# Antibody Fv mutations against an Acb2/Tad1 hairpin domain-containing protein

The target, an Acb2/Tad1 hairpin domain-containing protein from Caudoviricetes: MAIKDIKGYQPHSDEKIELVNRIKEAENALGQIFKEIQKDLLNKSSCLEGKFQDDNYDVLDDLERVAQVRNAIQHLKEASMWGCRAVFRPTESY

The starting Fv, numbered sequentially along each chain: VH: QVQLQESGPGLVAPSQSLSITCTVSGFSLSNYEINWVRQPPGKGLEWLGMIVRTGKIVYNSALKSRLSISKDNSKSQVFLKMNSLHTDDTARYYCARLGNLTLAYWGQGTTLTVSS VL: DIVLTQSPASLSASVGETVTITCRASGNYPIMLAWYQQKQGKSPQLLVYSTEDLADGVPSRFSGSGSGTQYSLKINSLQPEDFGSYYCQHLSSSSSTFGGGTKLEIK

Backbone model:
């Protein structure tokens, strides 16, 4: 196997790319679940009379829950960023 | 269909009290939150408070000692009261209804002038 | 309470240009942000809710975005009817705050 034939290709680089892809896939999946939670909270605040009336609905609680899910989304982005950085060595940074 | 209309005294002397009424139609106050917002001439928007559908109230902390918000669900009316008026309280006063946790529907506003 | 710092305070642009208005929240956590347009002598109108969702009837040339504590309203291909003032707003369980506003003038 000539040195030229492996130049620019590293088995660790392929393994790192795959691991980063798994991180991004997991981030996207969990992030979509959090977005669904946020959407449901927004929709509940638009109560209509009749069938959808909920006398126990507390908008202040939903405002707090929206703040929580938005914070969860931000921390998810940060966790993914740090996870990916841990996979890429400093000499591979962009 | 959803409508909000503010009405108030127009002109009030300093140190007196203000009462503004928001009359709503096209929805029930028992199902929605109403917010109060004011805008001094040529200036930005200032949130005053919100009355939740259950009757609980959140006030702007800087104005809380002078503000009172209440409602009468059966009359479709929300009331804003403010004591110890100052010329700085001159503004257009709006009521607005929440939808999707934001101020989706606004009244046209009513002007209050505080002047001797 | 959260302070919303809106910039620029005023902006002049030509029809067809793209403009961006920013809103920075105090604190270190993300908030739910709304954007409103107010034309001279009129009530504010909701443009964007939940940071990025367009209100019904709002043209697609408007878009909202945000990351961390920085939020933006972008207007592509500016039209004459877009002049006026723009406000960001946050509502929480304990308070609400408006940004100081951005006055957009069309040349």

All structures and outcomes here were computed, not measured.

## Heavy V58I and light M32Q

Heavy V58 lay against target L60, and light M32 against target V66. Mutating both was predicted to leave binding about the same, so the starting design remained the running best. Both replacements kept those partners, suggesting some tolerance in size and polarity.

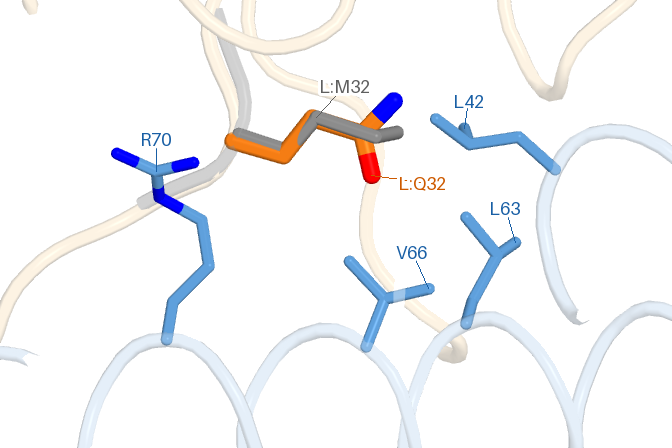
Light M32Q near target L42, L63, V66 and R70, with the old side chain gray, the new one orange and target residues blue. Only one of the repeated predictions is pictured each time, with dashes for its possible hydrogen bonds; the text goes by what most predictions agree on, which may be fewer bonds.

## Heavy chain unchanged, light P30Q and S50E

Light P30 rested on target R70, N71 and Q74, while light S50 hydrogen-bonded to target Q38 and touched L42. This candidate was predicted to impair binding and was dropped. The glutamate gained a salt bridge to target R70, but the glutamine lost N71 and Q74. Those losses, with others at target S45 and C47, may have outweighed the charge pairing.

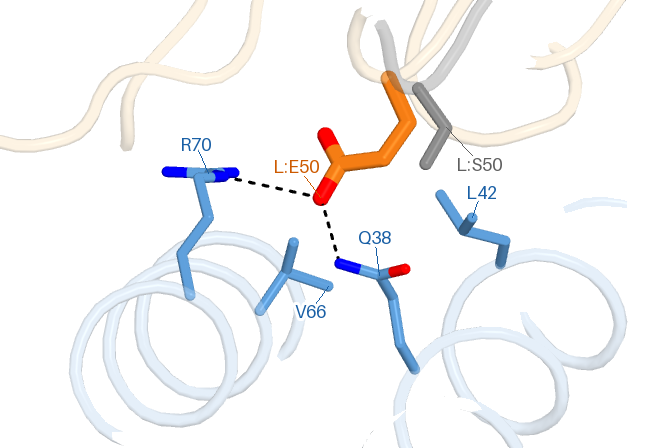
Light S50E beside target Q38, L42, V66 and R70.

## Heavy L98A and light S93Q

Heavy L98 grazed target V59; light S93 touched target L60 and hydrogen-bonded to E64. Predicted binding was impaired, and the running best stood. The glutamine kept both partners, while the alanine made no steady contact. The contacts offer little explanation, though the leucine may have supported its loop.

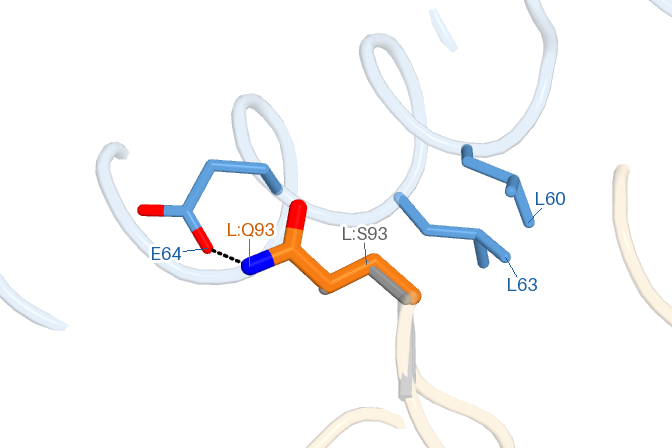
Light S93Q with target L60, L63 and E64.

## Heavy L101I and light S92A

Heavy L101, in CDR-H3, nestled against target L42, S45 and L63, with a backbone hydrogen bond to S45. Light S92 only brushed target L63. The pair was predicted to impair binding and was discarded. No reliable bound arrangement emerged, so it is only a guess that isoleucine's earlier branching fitted this largely hydrophobic patch poorly.

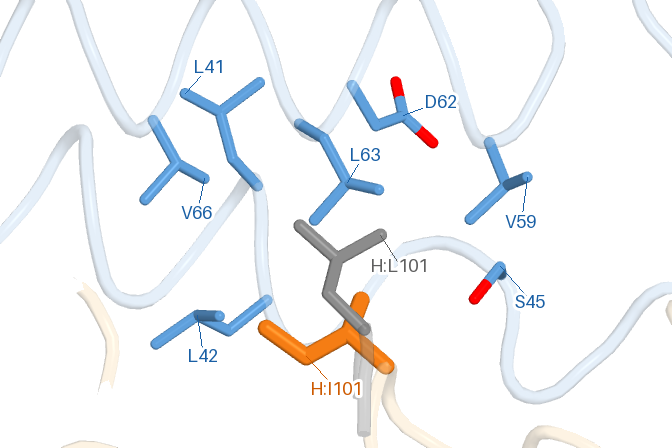
Heavy L101I among target residues including L42, S45 and L63.

## Heavy S28F and light S92T

These serines barely reached the target, heavy S28 at E49 and light S92 at L63. Predicted binding hardly changed, and neither mutation was kept. The phenylalanine found no steady partner and the threonine stayed marginal, so the added bulk apparently went unused.

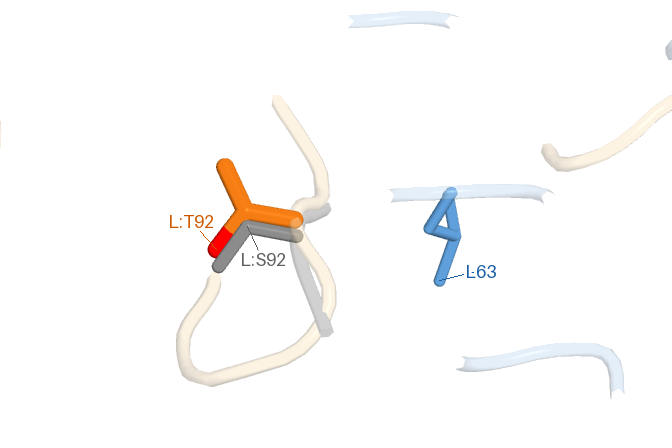
Light S92T next to target L63.

## Heavy F27V and L101P

Heavy F27 skimmed target E49, whereas heavy L101 sat against target L42, S45 and L63. The candidate was predicted to impair binding and was set aside. The Fv shifted, the valine had no steady contact, and the proline only grazed target L42 and S46. Proline lacks leucine's reach and backbone NH, a plausible cause, though the inward-facing phenylalanine typical of heavy position 27 may also have mattered.

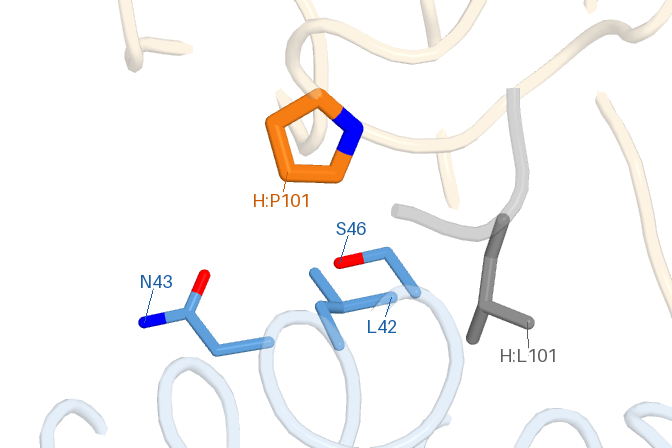
Heavy L101P near target L42, N43 and S46, with the old binder laid onto the new pose.

## Heavy G99K and light T51Q

Heavy G99 lightly touched target S45 and S46, and light T51 hydrogen-bonded to target R70. Together the mutations were predicted to improve binding, giving a new running best. The lysine remained marginal and the glutamine lay against target R70, which gained a hydrogen bond from light framework residue Y71. Better enclosure of that arginine may have offset the loss of backbone hydrogen bonds to target S45.

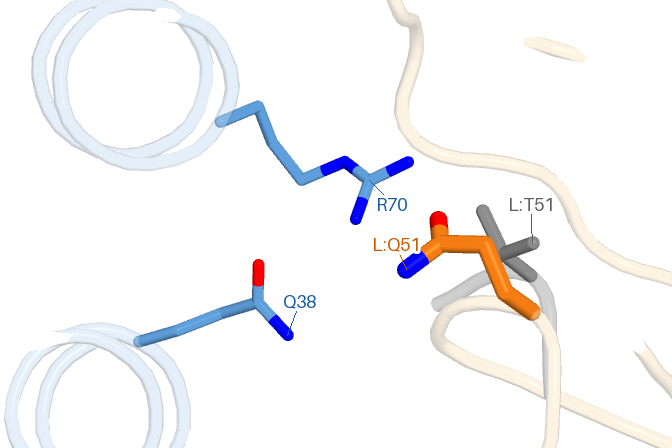
Light T51Q with target Q38 and R70.

## Heavy N100K and light Y29E

In the running best, heavy N100 hydrogen-bonded to target N43 and the backbone of L42; light Y29 grazed target N71. This candidate was predicted to improve binding, and both mutations were carried forward. The lysine lay along target L42, while the glutamate stayed peripheral. Lysine's aliphatic stem may have suited the leucine, but that contact later appeared faint, leaving the gain poorly explained.

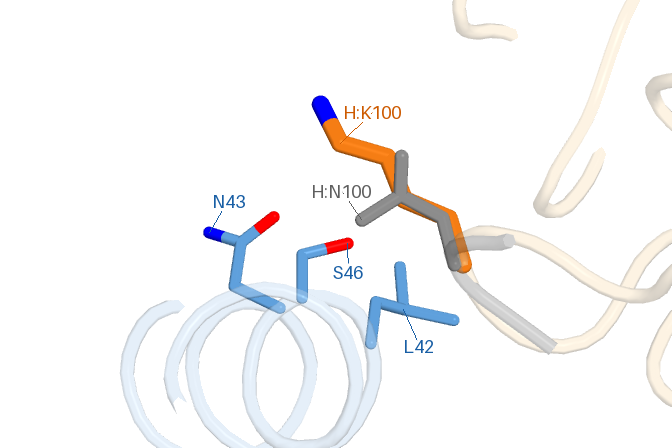
Heavy N100K near target L42, N43 and S46.

## Heavy N31F and light I31P

Heavy N31 by now only brushed target G50 and Q53, and light I31 made a backbone hydrogen bond to target R70. With binding predicted to improve, the pair entered the running best. The phenylalanine settled against target Q53, the proline kept the R70 bond, and light G68 gained a backbone hydrogen bond to target Q74. A broad aromatic face, a stiffer CDR-L1 or both could have helped.

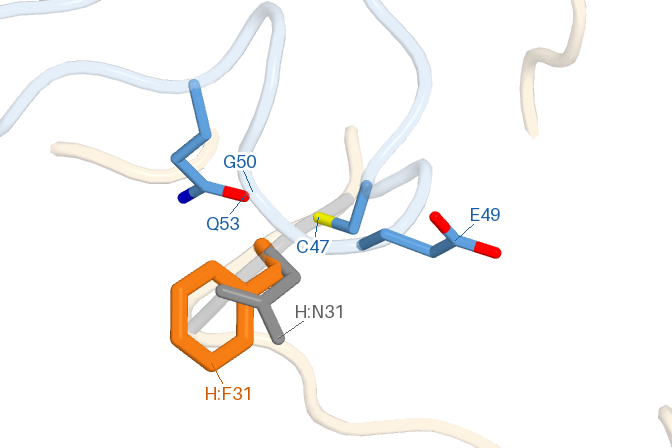
Heavy N31F beside target C47, E49, G50 and Q53.

## Heavy Y32M and light Q51K

Heavy Y32 no longer had a steady partner, while light Q51 leaned on target R70. The mutations were predicted to impair binding and were not kept. The methionine found no partner either, and the lysine sat close to target K77, suggesting repulsion between positive charges.

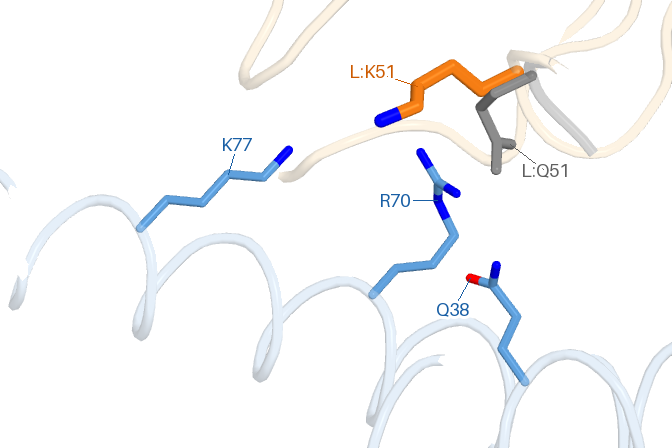
Light Q51K with target Q38, R70 and K77.

## Light P30Q and S50Y

Light P30 still covered target R70, N71 and Q74, and light S50 hydrogen-bonded to target Q38. A large impairment of binding was predicted, so the running best held. The glutamine gained a backbone hydrogen bond to target R70 but lost N71; the tyrosine touched L42 but gave up Q38. Light Q51 and G68 lost their contacts too. The compact originals probably fitted better, though neither position was varied without the other.

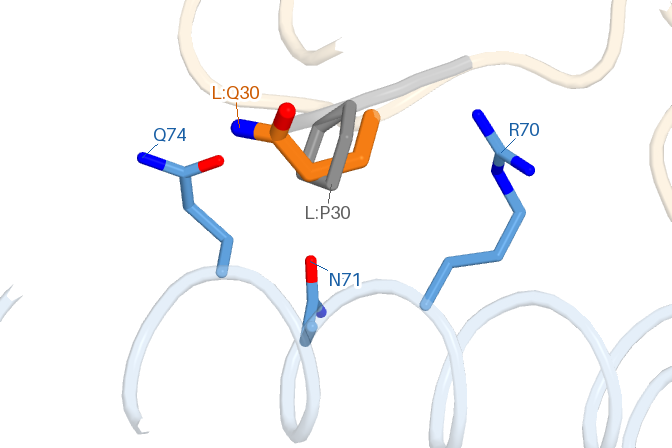
Light P30Q against target R70, N71 and Q74.

## Heavy R53K and light E29I

Heavy R53 hydrogen-bonded to the backbone of target S45 and lay against Y57; light E29 barely reached target N71. This pair was predicted to impair binding severely and was rejected. The lysine kept target Y57 but lost the hydrogen bond, perhaps lacking arginine's reach. The isoleucine took over light P30's contacts with target R70 and N71, so a displaced CDR-L1 may also have been costly.

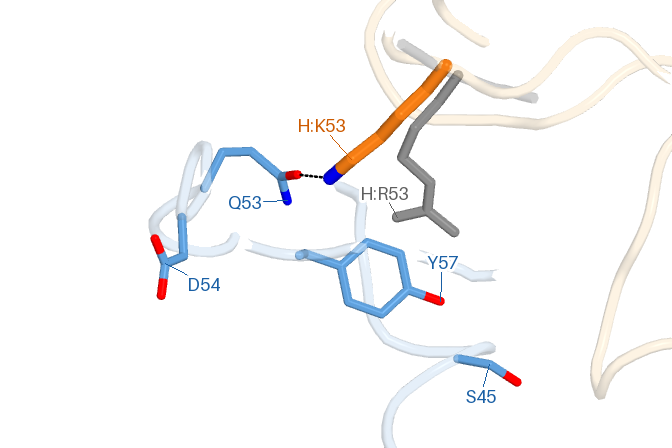
Heavy R53K near target S45, Q53, D54 and Y57.

## Heavy K100R and light S92T

Heavy K100 made only faint contact with target L42, N43 and S45, as did light S92 with target L63. Predicted binding was essentially unchanged, and the running best stayed. The arginine touched target L42 and made a backbone hydrogen bond to S46, while the threonine remained marginal. Either long, basic side chain seemed acceptable at heavy position 100.

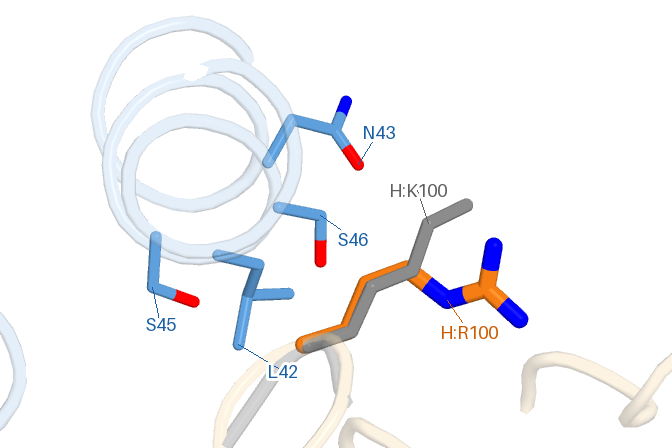
Heavy K100R with target L42, N43, S45 and S46.

## Heavy E33F and light P31D

Heavy E33 rested on target V59, and light P31 hydrogen-bonded through its backbone to target R70. The candidate was predicted to impair binding greatly and was abandoned. It yielded no trustworthy placement to interpret. Crowding by phenylalanine, or a charge where isoleucine and proline had both served, might have been responsible.

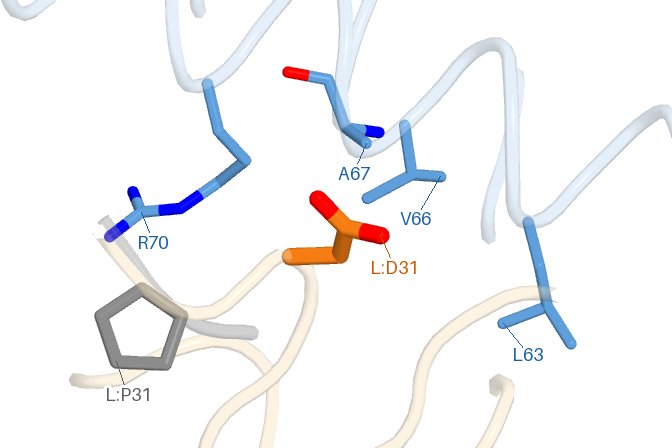
Light P31D near target L63, V66, A67 and R70, with the variant laid onto the earlier design's pose.

## Heavy Y32H and light E29K

Heavy Y32 lacked steady contacts, and light E29 skimmed target N71. Little change in binding was predicted, and neither mutation was adopted. The histidine reached target E49, while the lysine stayed peripheral. Tolerance of this reversal suggested that charge mattered little at light position 29.

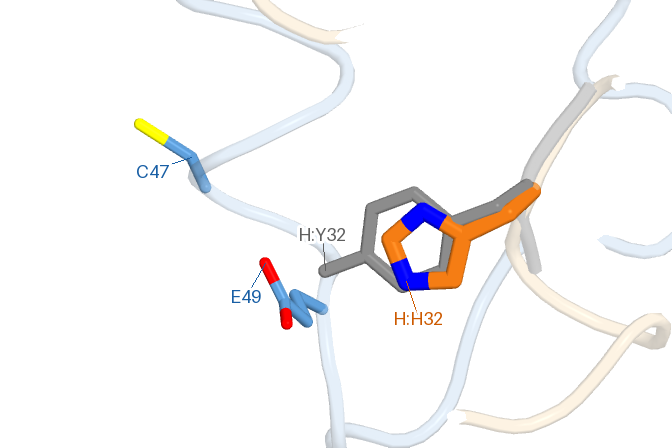
Heavy Y32H beside target C47 and E49.

## The resulting design

The overall best carried heavy N31F, G99K and N100K with light Y29E, I31P and T51Q. It was predicted to improve binding greatly over the start, with moderate confidence in the modelled interface.

Its sequence: VH: QVQLQESGPGLVAPSQSLSITCTVSGFSLSFYEINWVRQPPGKGLEWLGMIVRTGKIVYNSALKSRLSISKDNSKSQVFLKMNSLHTDDTARYYCARLKKLTLAYWGQGTTLTVSS VL: DIVLTQSPASLSASVGETVTITCRASGNEPPMLAWYQQKQGKSPQLLVYSQEDLADGVPSRFSGSGSGTQYSLKINSLQPEDFGSYYCQHLSSSSSTFGGGTKLEIK

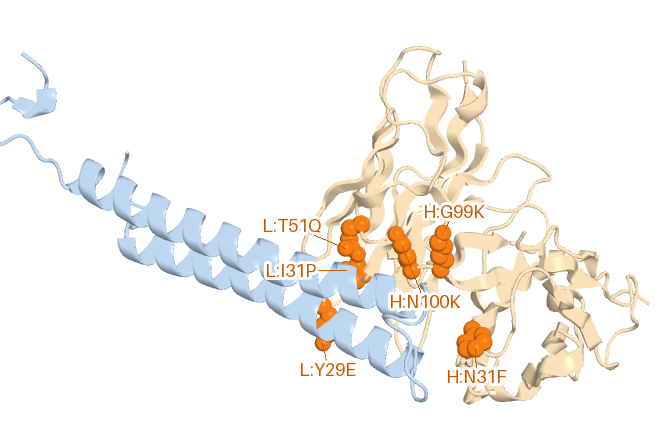
The whole final complex, with the target pale blue, the binder pale orange and side chains that differ from the start as orange spheres.

## What the predictions favored

Mutations always came in pairs, so individual preferences remain inferences. The predictions favored hydrophobic cover for the target's L42, V59, L60, L63 and V66, supplied by heavy V52, V58 and L101 and light M32 and L91. Polar contacts surrounded this patch: heavy R53 to the target's S45 backbone, heavy K56 to D58, light S50 to Q38 and light S93 to E64.

Around target R70, N71 and Q74, the favored arrangement was proline at light 30 and 31 and neutral glutamine at light 51, supported by light G68 and Y71. The best design also had an aromatic ring at heavy 31 against target Q53 and long, basic residues at heavy 99 and 100.

The predictions argued against replacing heavy L101 or R53, enlarging the side chains at light 30 and 50 together, and placing a positive charge near target K77. Combining bulk at heavy 33 with an acid at light 31 also fared poorly.